Biochemist: The target is a dehydrogenase from Planctomycetaceae.

Target sequence: MSQLHKIRMAVIGVGALGRHHARILANMEGVDLIAVADPNAAQAQAVAEQHQTDWVTEYSEIIDQCDAVTLVAPTFLHHEIASNCLKQGKHILVEKPLTADVAQAQELIELALDHDCVLQVGHIERFNPAFELLCDSLTSVPRYLRAERLSPFPFRSLDIGVIHDLMIHDIELILHLTGTMPTKVEAFGSQIMGAHEDTVQARLQFPGGSIADITASRVNPEPRRSLSVWTSTENLTADLHTRQVSIQRPTHSMLTGPAMEDRMRAGEDVAELRTRVFGEFIETETIQASEEDALTAELLEFTNCVRNNTQPRVDGKAGLQAVQVADRVLESLQNNCINARLQAVKQKRVA

Starting minibinder: MALAKLIEGMSEDEAVKYMAQEQREYAEFLDDYDYPSIRRMLADYVGEDLAEQAFAIVLAFRLGEYSDDEDFYSAVRELYQAFKAQQES

Co-folded model of the target and the binder:
Amino acid sequence: MSQLHKIRMAVIGVGALGRHHARILANMEGVDLIAVADPNAAQAQAVAEQHQTDWVTEYSEIIDQCDAVTLVAPTFLHHEIASNCLKQGKHILVEKPLTADVAQAQELIELALDHDCVLQVGHIERFNPAFELLCDSLTSVPRYLRAERLSPFPFRSLDIGVIHDLMIHDIELILHLTGTMPTKVEAFGSQIMGAHEDTVQARLQFPGGSIADITASRVNPEPRRSLSVWTSTENLTADLHTRQVSIQRPTHSMLTGPAMEDRMRAGEDVAELRTRVFGEFIETETIQASEEDALTAELLEFTNCVRNNTQPRVDGKAGLQAVQVADRVLESLQNNCINARLQAVKQKRVA
Amino acid sequence: MALAKLIEGMSEDEAVKYMAQEQREYAEFLDDYDYPSIRRMLADYVGEDLAEQAFAIVLAFRLGEYSDDEDFYSAVRELYQAFKAQQES
Repeated sequence: MSQLHKIRMAVIGVGALGRHHARILANMEGVDLIAVADPNAAQAQAVAEQHQTDWVTEYSEIIDQCDAVTLVAPTFLHHEIASNCLKQGKHILVEKPLTADVAQAQELIELALDHDCVLQVGHIERFNPAFELLCDSLTSVPRYLRAERLSPFPFRSLDIGVIHDLMIHDIELILHLTGTMPTKVEAFGSQIMGAHEDTVQARLQFPGGSIADITASRVNPEPRRSLSVWTSTENLTADLHTRQVSIQRPTHSMLTGPAMEDRMRAGEDVAELRTRVFGEFIETETIQASEEDALTAELLEFTNCVRNNTQPRVDGKAGLQAVQVADRVLESLQNNCINARLQAVKQKRVA
Repeated sequence: MALAKLIEGMSEDEAVKYMAQEQREYAEFLDDYDYPSIRRMLADYVGEDLAEQAFAIVLAFRLGEYSDDEDFYSAVRELYQAFKAQQES
């Protein structure tokens, strides 16, 4: 066992989200938060004073004193900053998305391997206690998965569609549950508010026959965020907003006794059987997952991986694969949607 | 509580403006984070006792429930006043 020493860390970017990185790391056992970096000096100073640490306006001034960093800066800075940190042998957690494009993401993955660094990507839903409870409760291979991520229009982010803004969260969760890349991707959707898709339905087909259906919408009047997983014997549903998980599976008496069809053929009273279904034959359970902080769990995973020189549960490959599948969903949608839109525009011009 | 340091030296109108911008940013985080995560962030920001009030504003803003900006700013000002009262007790 190595002697007790603290991982020397900095937070690069301390806006609203980065402040919470600083708060959590400043109070984390085995971590020495040595500085925060932000080009806004007043912001950096305020956060540093709150957590009794140092501050700089340029991260390059303190990187040589760090073992690891977290990067909470605008996406366009991710590749440049993360590359520089990795080349200097520094472990890094990059808030999502990892980079603006696949080529940049691949370069970061290669740099992390070349320099023996931990590269974690900030896909927070992998640390959602409801998702973790769903995963821990599964007893067999997922056969059908359904995700819904629905919300009212946010009046922001008109430069991006729902596939890369919203659906990517569920794509990443589903890739984790299946452990494989899809062999077929089909998508349909609508552009309602602007130049990008606002509602999309996608079907992913996996080796071995598993299917996932994913709906993302930013034009739904009611918010909903759920993941359902069906196996041969069970149905689990996680509410990813509230952390409630429901589980339905056959009871021991159902598995070991006569099938319902055989009971009906034997003349058992149907009205009586109906009252026994949910209880005696099908077990149902609703569990509120823990109140543990998902961001704390994400940062703890990162620091544990740094300490143990292990791969994080959400590494660069996980981030890259989620973007690759999202790109395939968008490509499928654009092939269908572009053809219909071109025809609709042509009809409007003639009328 | 992070808010005390972040608004140090500001007038009430300046603090409410700052807080309104922060509430809009937390509303954006709802697209990525679950409700307990946002509540945890808000508890650190304004304190445990005010976290639910702050969350209600964030959620109402995200869902488009404020009919105009004045209703939103009024809610944020109420939060500010509650925060200042708590700091002085």

Structural biologist: All structures and binding effects here are computed, not measured.

Biochemist: Would A2P, F29V, L30W and R62F in the binder help or hurt?

Structural biologist: Hurt badly, by prediction. Binder Phe62 touches target Ser151 and Pro152 but lacks arginine's hydrogen bonds to them. Binder Val29 and Trp30 keep the old contacts, while Pro2 loses a marginal one. Elsewhere, binder Tyr26 loses its hydrogen bonds and Asp32 its salt bridge, so lost polar pairing may be responsible.

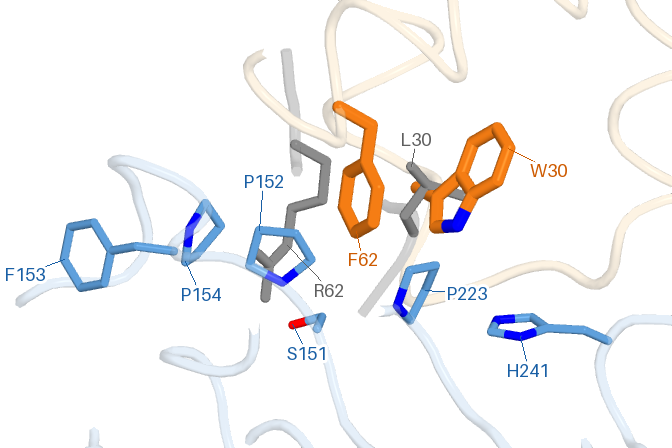
R62F and L30W near target Ser151, Pro152 and His241, with old side chains gray, new ones orange and target residues blue. Only one of the repeated predictions is pictured each time, with dashes for its possible hydrogen bonds; the description keeps to bonds found in a majority of the models.

Biochemist: Describe F29Y, D32Y, Y33V and Y35Q.

Structural biologist: Decline, as modelled. Binder Asp32 pairs with target Lys96 and hydrogen-bonds to His169; tyrosine abandons both for Ala16, Leu17 and Arg156. Binder Val33 loses target Leu17 and Ile124, binder Gln35 loses Thr242, and binder Tyr29 trades Ala16 for His20 and Leu295. The whole binder also shifts, making blame hard to assign.

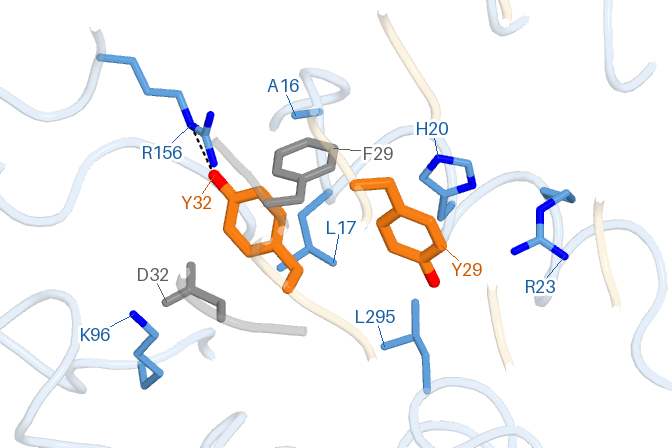
D32Y and F29Y near target Leu17, His20, Lys96 and Arg156.

Biochemist: Does D31Y give the target a stronger partner?

Structural biologist: No, a weaker one is predicted. Binder Tyr31 rests against target Pro154 and Leu166 but forfeits aspartate's salt bridge to Arg156. Binder Arg62 also loses its hold on target Ser151, Pro152 and Pro154. These losses apparently outweigh removing a negative charge beside target Asp165.

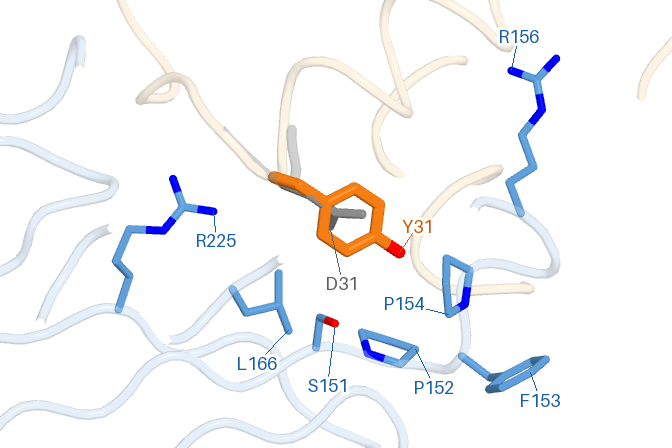
D31Y near target Pro154, Arg156 and Leu166.

Biochemist: Will the target be bound less tightly after Y18W, F29L, D34N and M41F?

Structural biologist: Yes, far less tightly in the prediction. Binder Asp34 forms a salt bridge with target Arg243 and a hydrogen bond with Asn128; neutral asparagine keeps neither, a plausible cause. Neighbouring binder Tyr35 loses its backbone bond to target His241. In the binder, Trp18 loses only glancing contacts, Leu29 preserves the packing, and Phe41 adds target Leu295.

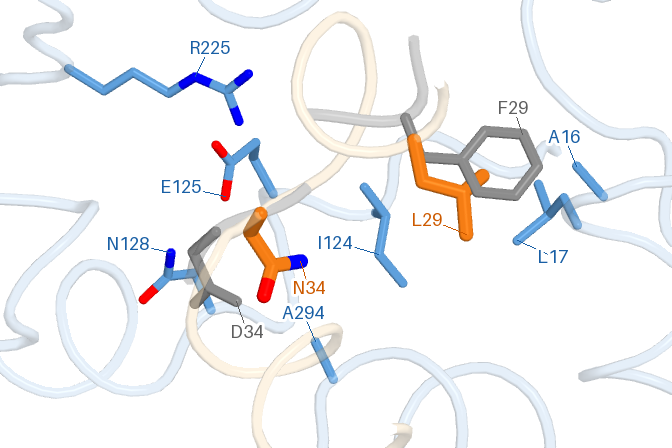
D34N and F29L near target Ala16, Leu17 and Asn128.

Biochemist: What consequence do E22H, D31S, Y35I and L63A have?

Structural biologist: Predicted binding becomes much weaker. Binder His22 and Ser31 give up salt bridges to target Arg19 and Arg156, respectively. Binder Ala63 cannot reach target Pro152 and Pro223 as leucine does, and binder Ile35 loses Thr242. Both charge pairing and nonpolar contact suffer, and their costs cannot be separated.

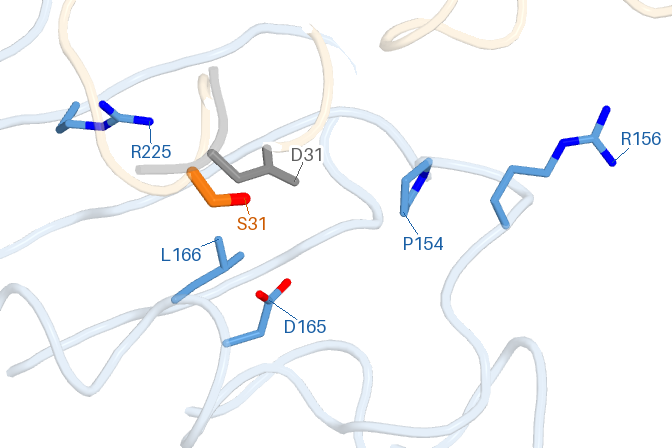
D31S near target Arg156, Asp165 and Leu166.

Biochemist: Is R62Y beneficial, detrimental or neutral?

Structural biologist: Detrimental, as computed. Binder Arg62 hydrogen-bonds to target Ser151 and the Pro152 backbone while lying against Pro154. Tyrosine merely grazes target Ser151 and Arg225, suggesting that a long, flexible hydrogen-bond donor fits better in this design.

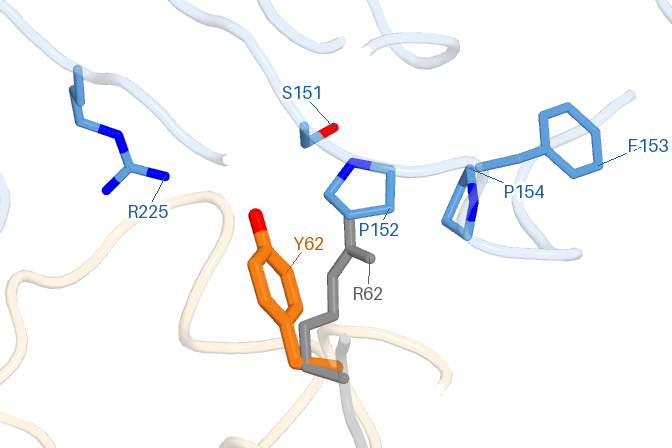
R62Y near target Ser151, Pro152 and Pro154.

Biochemist: Would Q23F help or hurt the interaction?

Structural biologist: Help, by prediction, so this mutant replaces the starting design as the current lead. Neither glutamine nor phenylalanine at binder position 23, in helix 2, touches the target consistently. The contacts do not explain the gain.

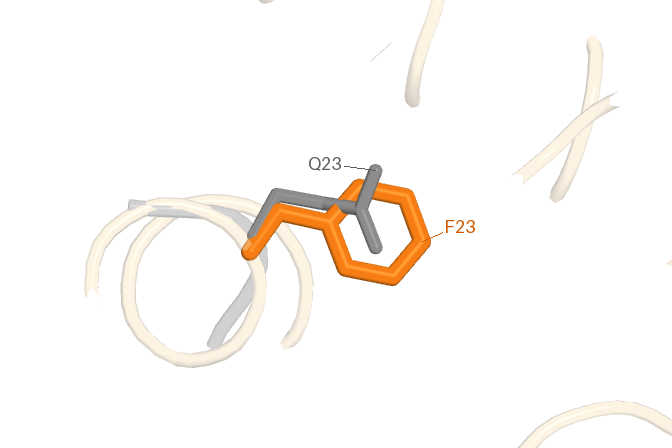
Q23F, with no target residue close enough to draw.

Biochemist: Sum up adding E22K, E28D, F29M and L30Y.

Structural biologist: Decline, in the model. Binder Lys22 puts a positive charge beside target Arg19 in place of a salt bridge, the likeliest cost, and binder Leu6 loses that arginine too. Binder Asp28 and Met29 keep the same partners. New hydrogen bonds from binder Tyr30 and Tyr35 to target His241 apparently cannot compensate.

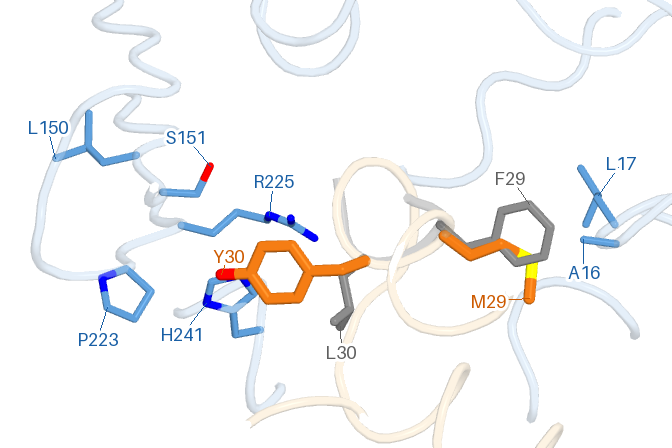
L30Y and F29M near target Ala16, Leu17 and His241.

Biochemist: Do K5Y, E22D, E28D and M41F make a stronger partner than the current lead?

Structural biologist: Yes, a stronger one is predicted, and all four edits carry forward. In helix 2, binder Asp28 gains a salt bridge to target Arg156, while binder Asp22 keeps the one to Arg19. In helix 3, binder Phe41 extends beyond target His20 to the nonpolar Leu17 and Leu295. In helix 1, binder Tyr5 surrenders a salt bridge to target Glu49 but lies against it and Gln50. Both charge pairing and fuller packing may contribute; no edit is isolated.

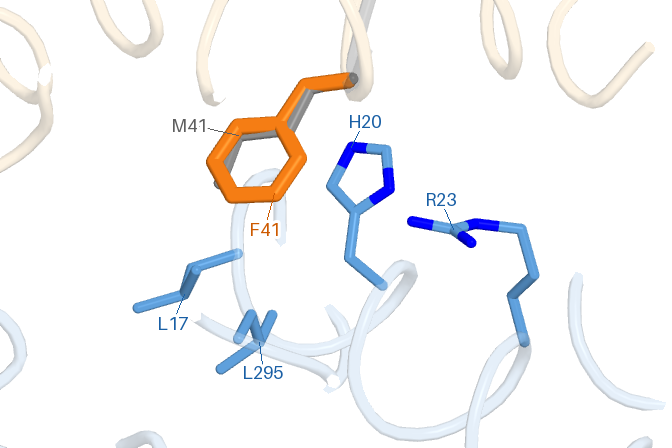
M41F near target Leu17, His20 and Leu295.

Biochemist: Is the target held less tightly after Y5H, D22E, D32V and D44M?

Structural biologist: Yes, much less tightly, as modelled. Binder Val32 still touches target Lys96 and His169, but without the salt bridge or hydrogen bond. Binder Met44 likewise touches target Arg23 without pairing with its charge. Binder His5 loses target Glu49, while binder Glu22 keeps its bridge. Mere contact seems a poor substitute for those two carboxylates.

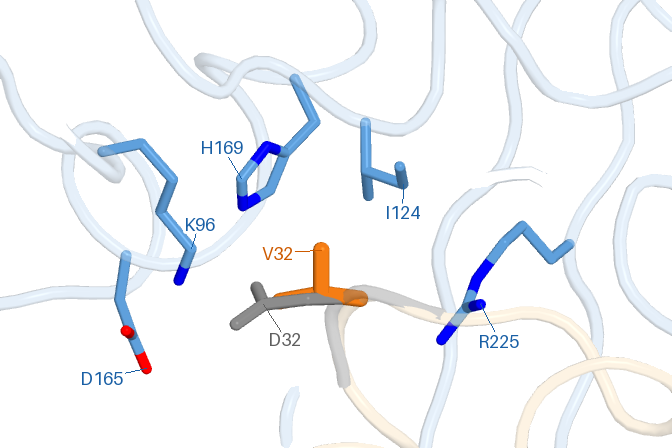
D32V near target Lys96 and His169.

Biochemist: What do P36L, F41M, R62Y and D68S do to binding?

Structural biologist: Predicted binding is about unchanged, and the current lead stays. Binder Met41 loses both target leucines, and binder Tyr62 exchanges hydrogen bonds for contact with target Pro152 and Pro223. Binder Leu36 reaches target Glu291, whose backbone gains a hydrogen bond from binder Arg40, perhaps offsetting the losses. Binder position 68 remains outside the interface.

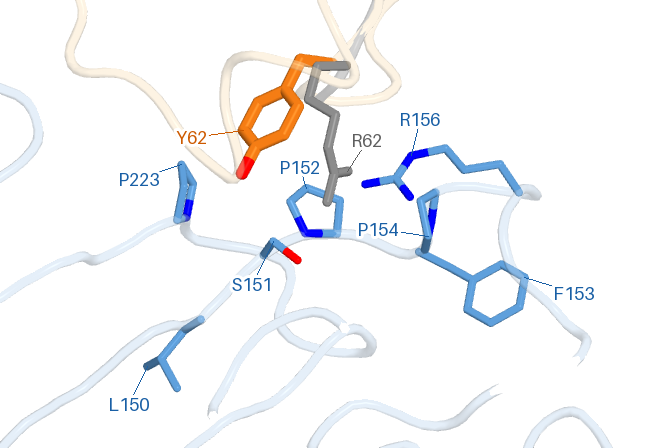
R62Y near target Pro152 and Pro223.

Biochemist: Choose a label for Y18W, F29L, S37Q and R62Y: beneficial, detrimental or neutral.

Structural biologist: Roughly neutral, as computed, so none is kept. Binder Gln37 trades a hydrogen bond to target Arg243 for bonds to Asp293 and the backbone of Ala294 and Leu295. Binder Trp18 touches target Gln43 without tyrosine's hydrogen bond, binder Leu29 retains its partners, and binder Tyr62 again meets the two prolines. Tolerance of Y18W and F29L here strengthens the suspicion that D34N harms the earlier mutant containing them.

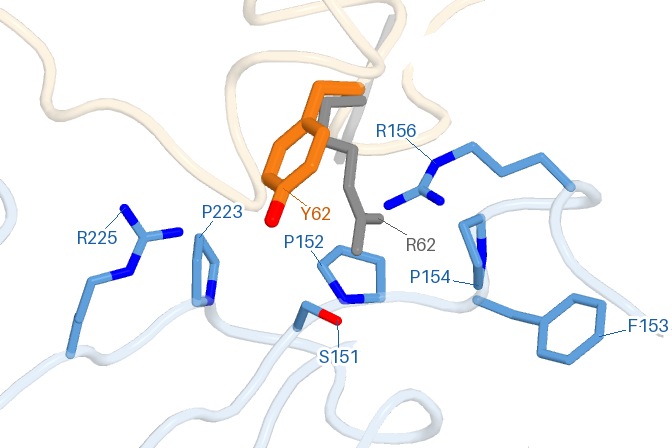
R62Y near target Ser151, Pro152, Pro223 and Arg225.

Biochemist: Would Y26R, L30F, Y35R and R40M help or hurt?

Structural biologist: Hurt greatly, by prediction. In the current lead, binder Tyr26 hydrogen-bonds to target His20, the backbones of binder Leu30 and Tyr35 bond to target Arg225 and His241, and binder Arg40 skims target Asp293. The mutant cannot be placed reliably on the target, so its contacts offer no explanation.

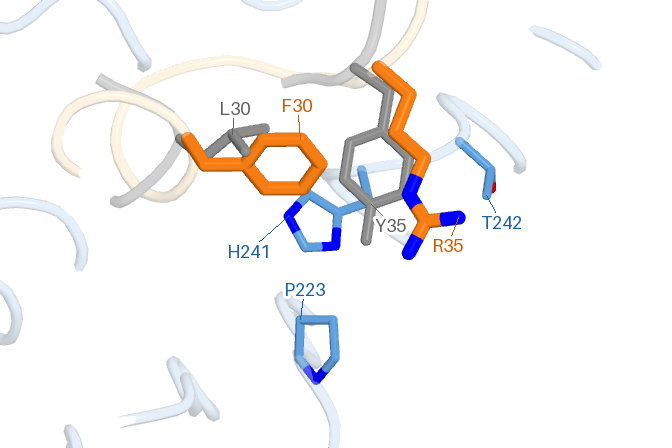
Y35R and L30F with target Pro223, His241 and Thr242.

Biochemist: Give a verdict on A2S, Y26F, D28E and Y35E.

Structural biologist: Decline is the prediction. Lacking a hydroxyl, binder Phe26 loses the hydrogen bond to target His20 and touches Ala16 instead. Binder Glu28 loses the salt bridge to target Arg156 despite its unchanged charge. These losses may outweigh a new hydrogen bond from binder Glu35 to target His241. Binder position 2 remains peripheral.

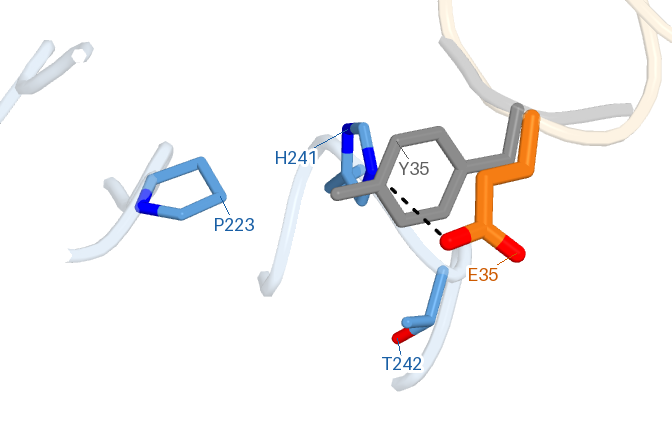
Y35E near target His241 and Thr242.

Biochemist: Will binding be looser after M1Y, Y5E, P36W and D44W?

Structural biologist: Yes, much looser, as modelled. Binder Trp44 spreads over target Arg19, His20 and Arg23 but sacrifices the Arg23 salt bridge. Binder Glu5 loses target Glu49, possibly through repulsion. Binder Trp36 adds target Glu291, and binder Tyr1 loses a faint contact with Gln50. Added bulk apparently cannot make up for the losses.

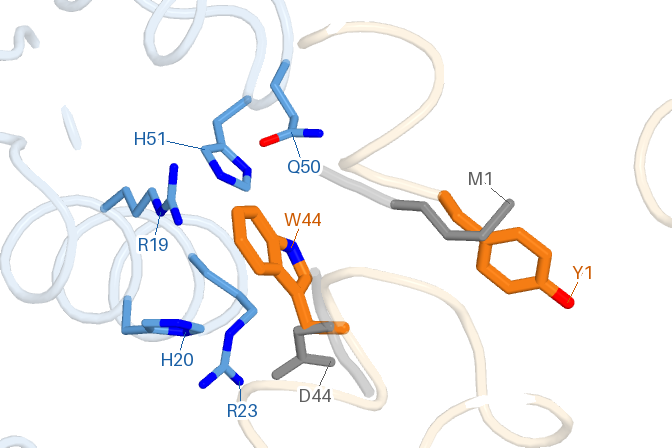
D44W and M1Y near target Arg19, His20, Arg23 and Gln50.

Biochemist: Which design is best overall?

Structural biologist: The one carrying K5Y, E22D, Q23F, E28D and M41F. It is predicted to bind far better than the start, with a confidently modelled interface.

Final sequence: MALAYLIEGMSEDEAVKYMAQDFREYADFLDDYDYPSIRRFLADYVGEDLAEQAFAIVLAFRLGEYSDDEDFYSAVRELYQAFKAQQES

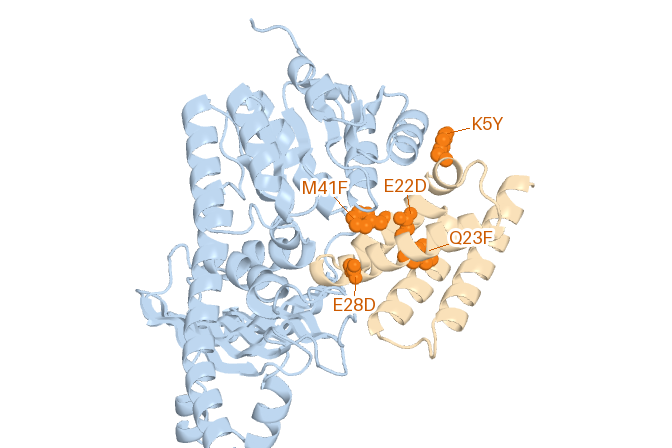
The final complex, with the target pale blue, the binder pale orange and side chains that differ from the start as orange spheres.

Biochemist: What does this target want from a binder?

Structural biologist: The predictions favor acidic side chains along helices 2 and 3 and the loop between them. Binder Asp22 pairs with target Arg19, Asp28 and Asp31 with target Arg156, Asp32 with target Lys96, Asp34 with target Arg243, and Asp44 with target Arg23.

They also favor nonpolar cover around target Leu17, supplied by binder Phe29, Tyr33 and Phe41, though leucine at 29 seems tolerable. Binder Tyr26 and the Tyr35 backbone provide hydrogen bonds, and binder Leu63 meets target prolines. Arginine is the safer choice at binder position 62, where tyrosine breaks even only alongside other edits, and Phe23 is worth keeping despite lying outside the interface.

Above all, avoid neutralizing or reversing the paired acids: every mutant that does so is predicted to bind more weakly, even when it gains other contacts.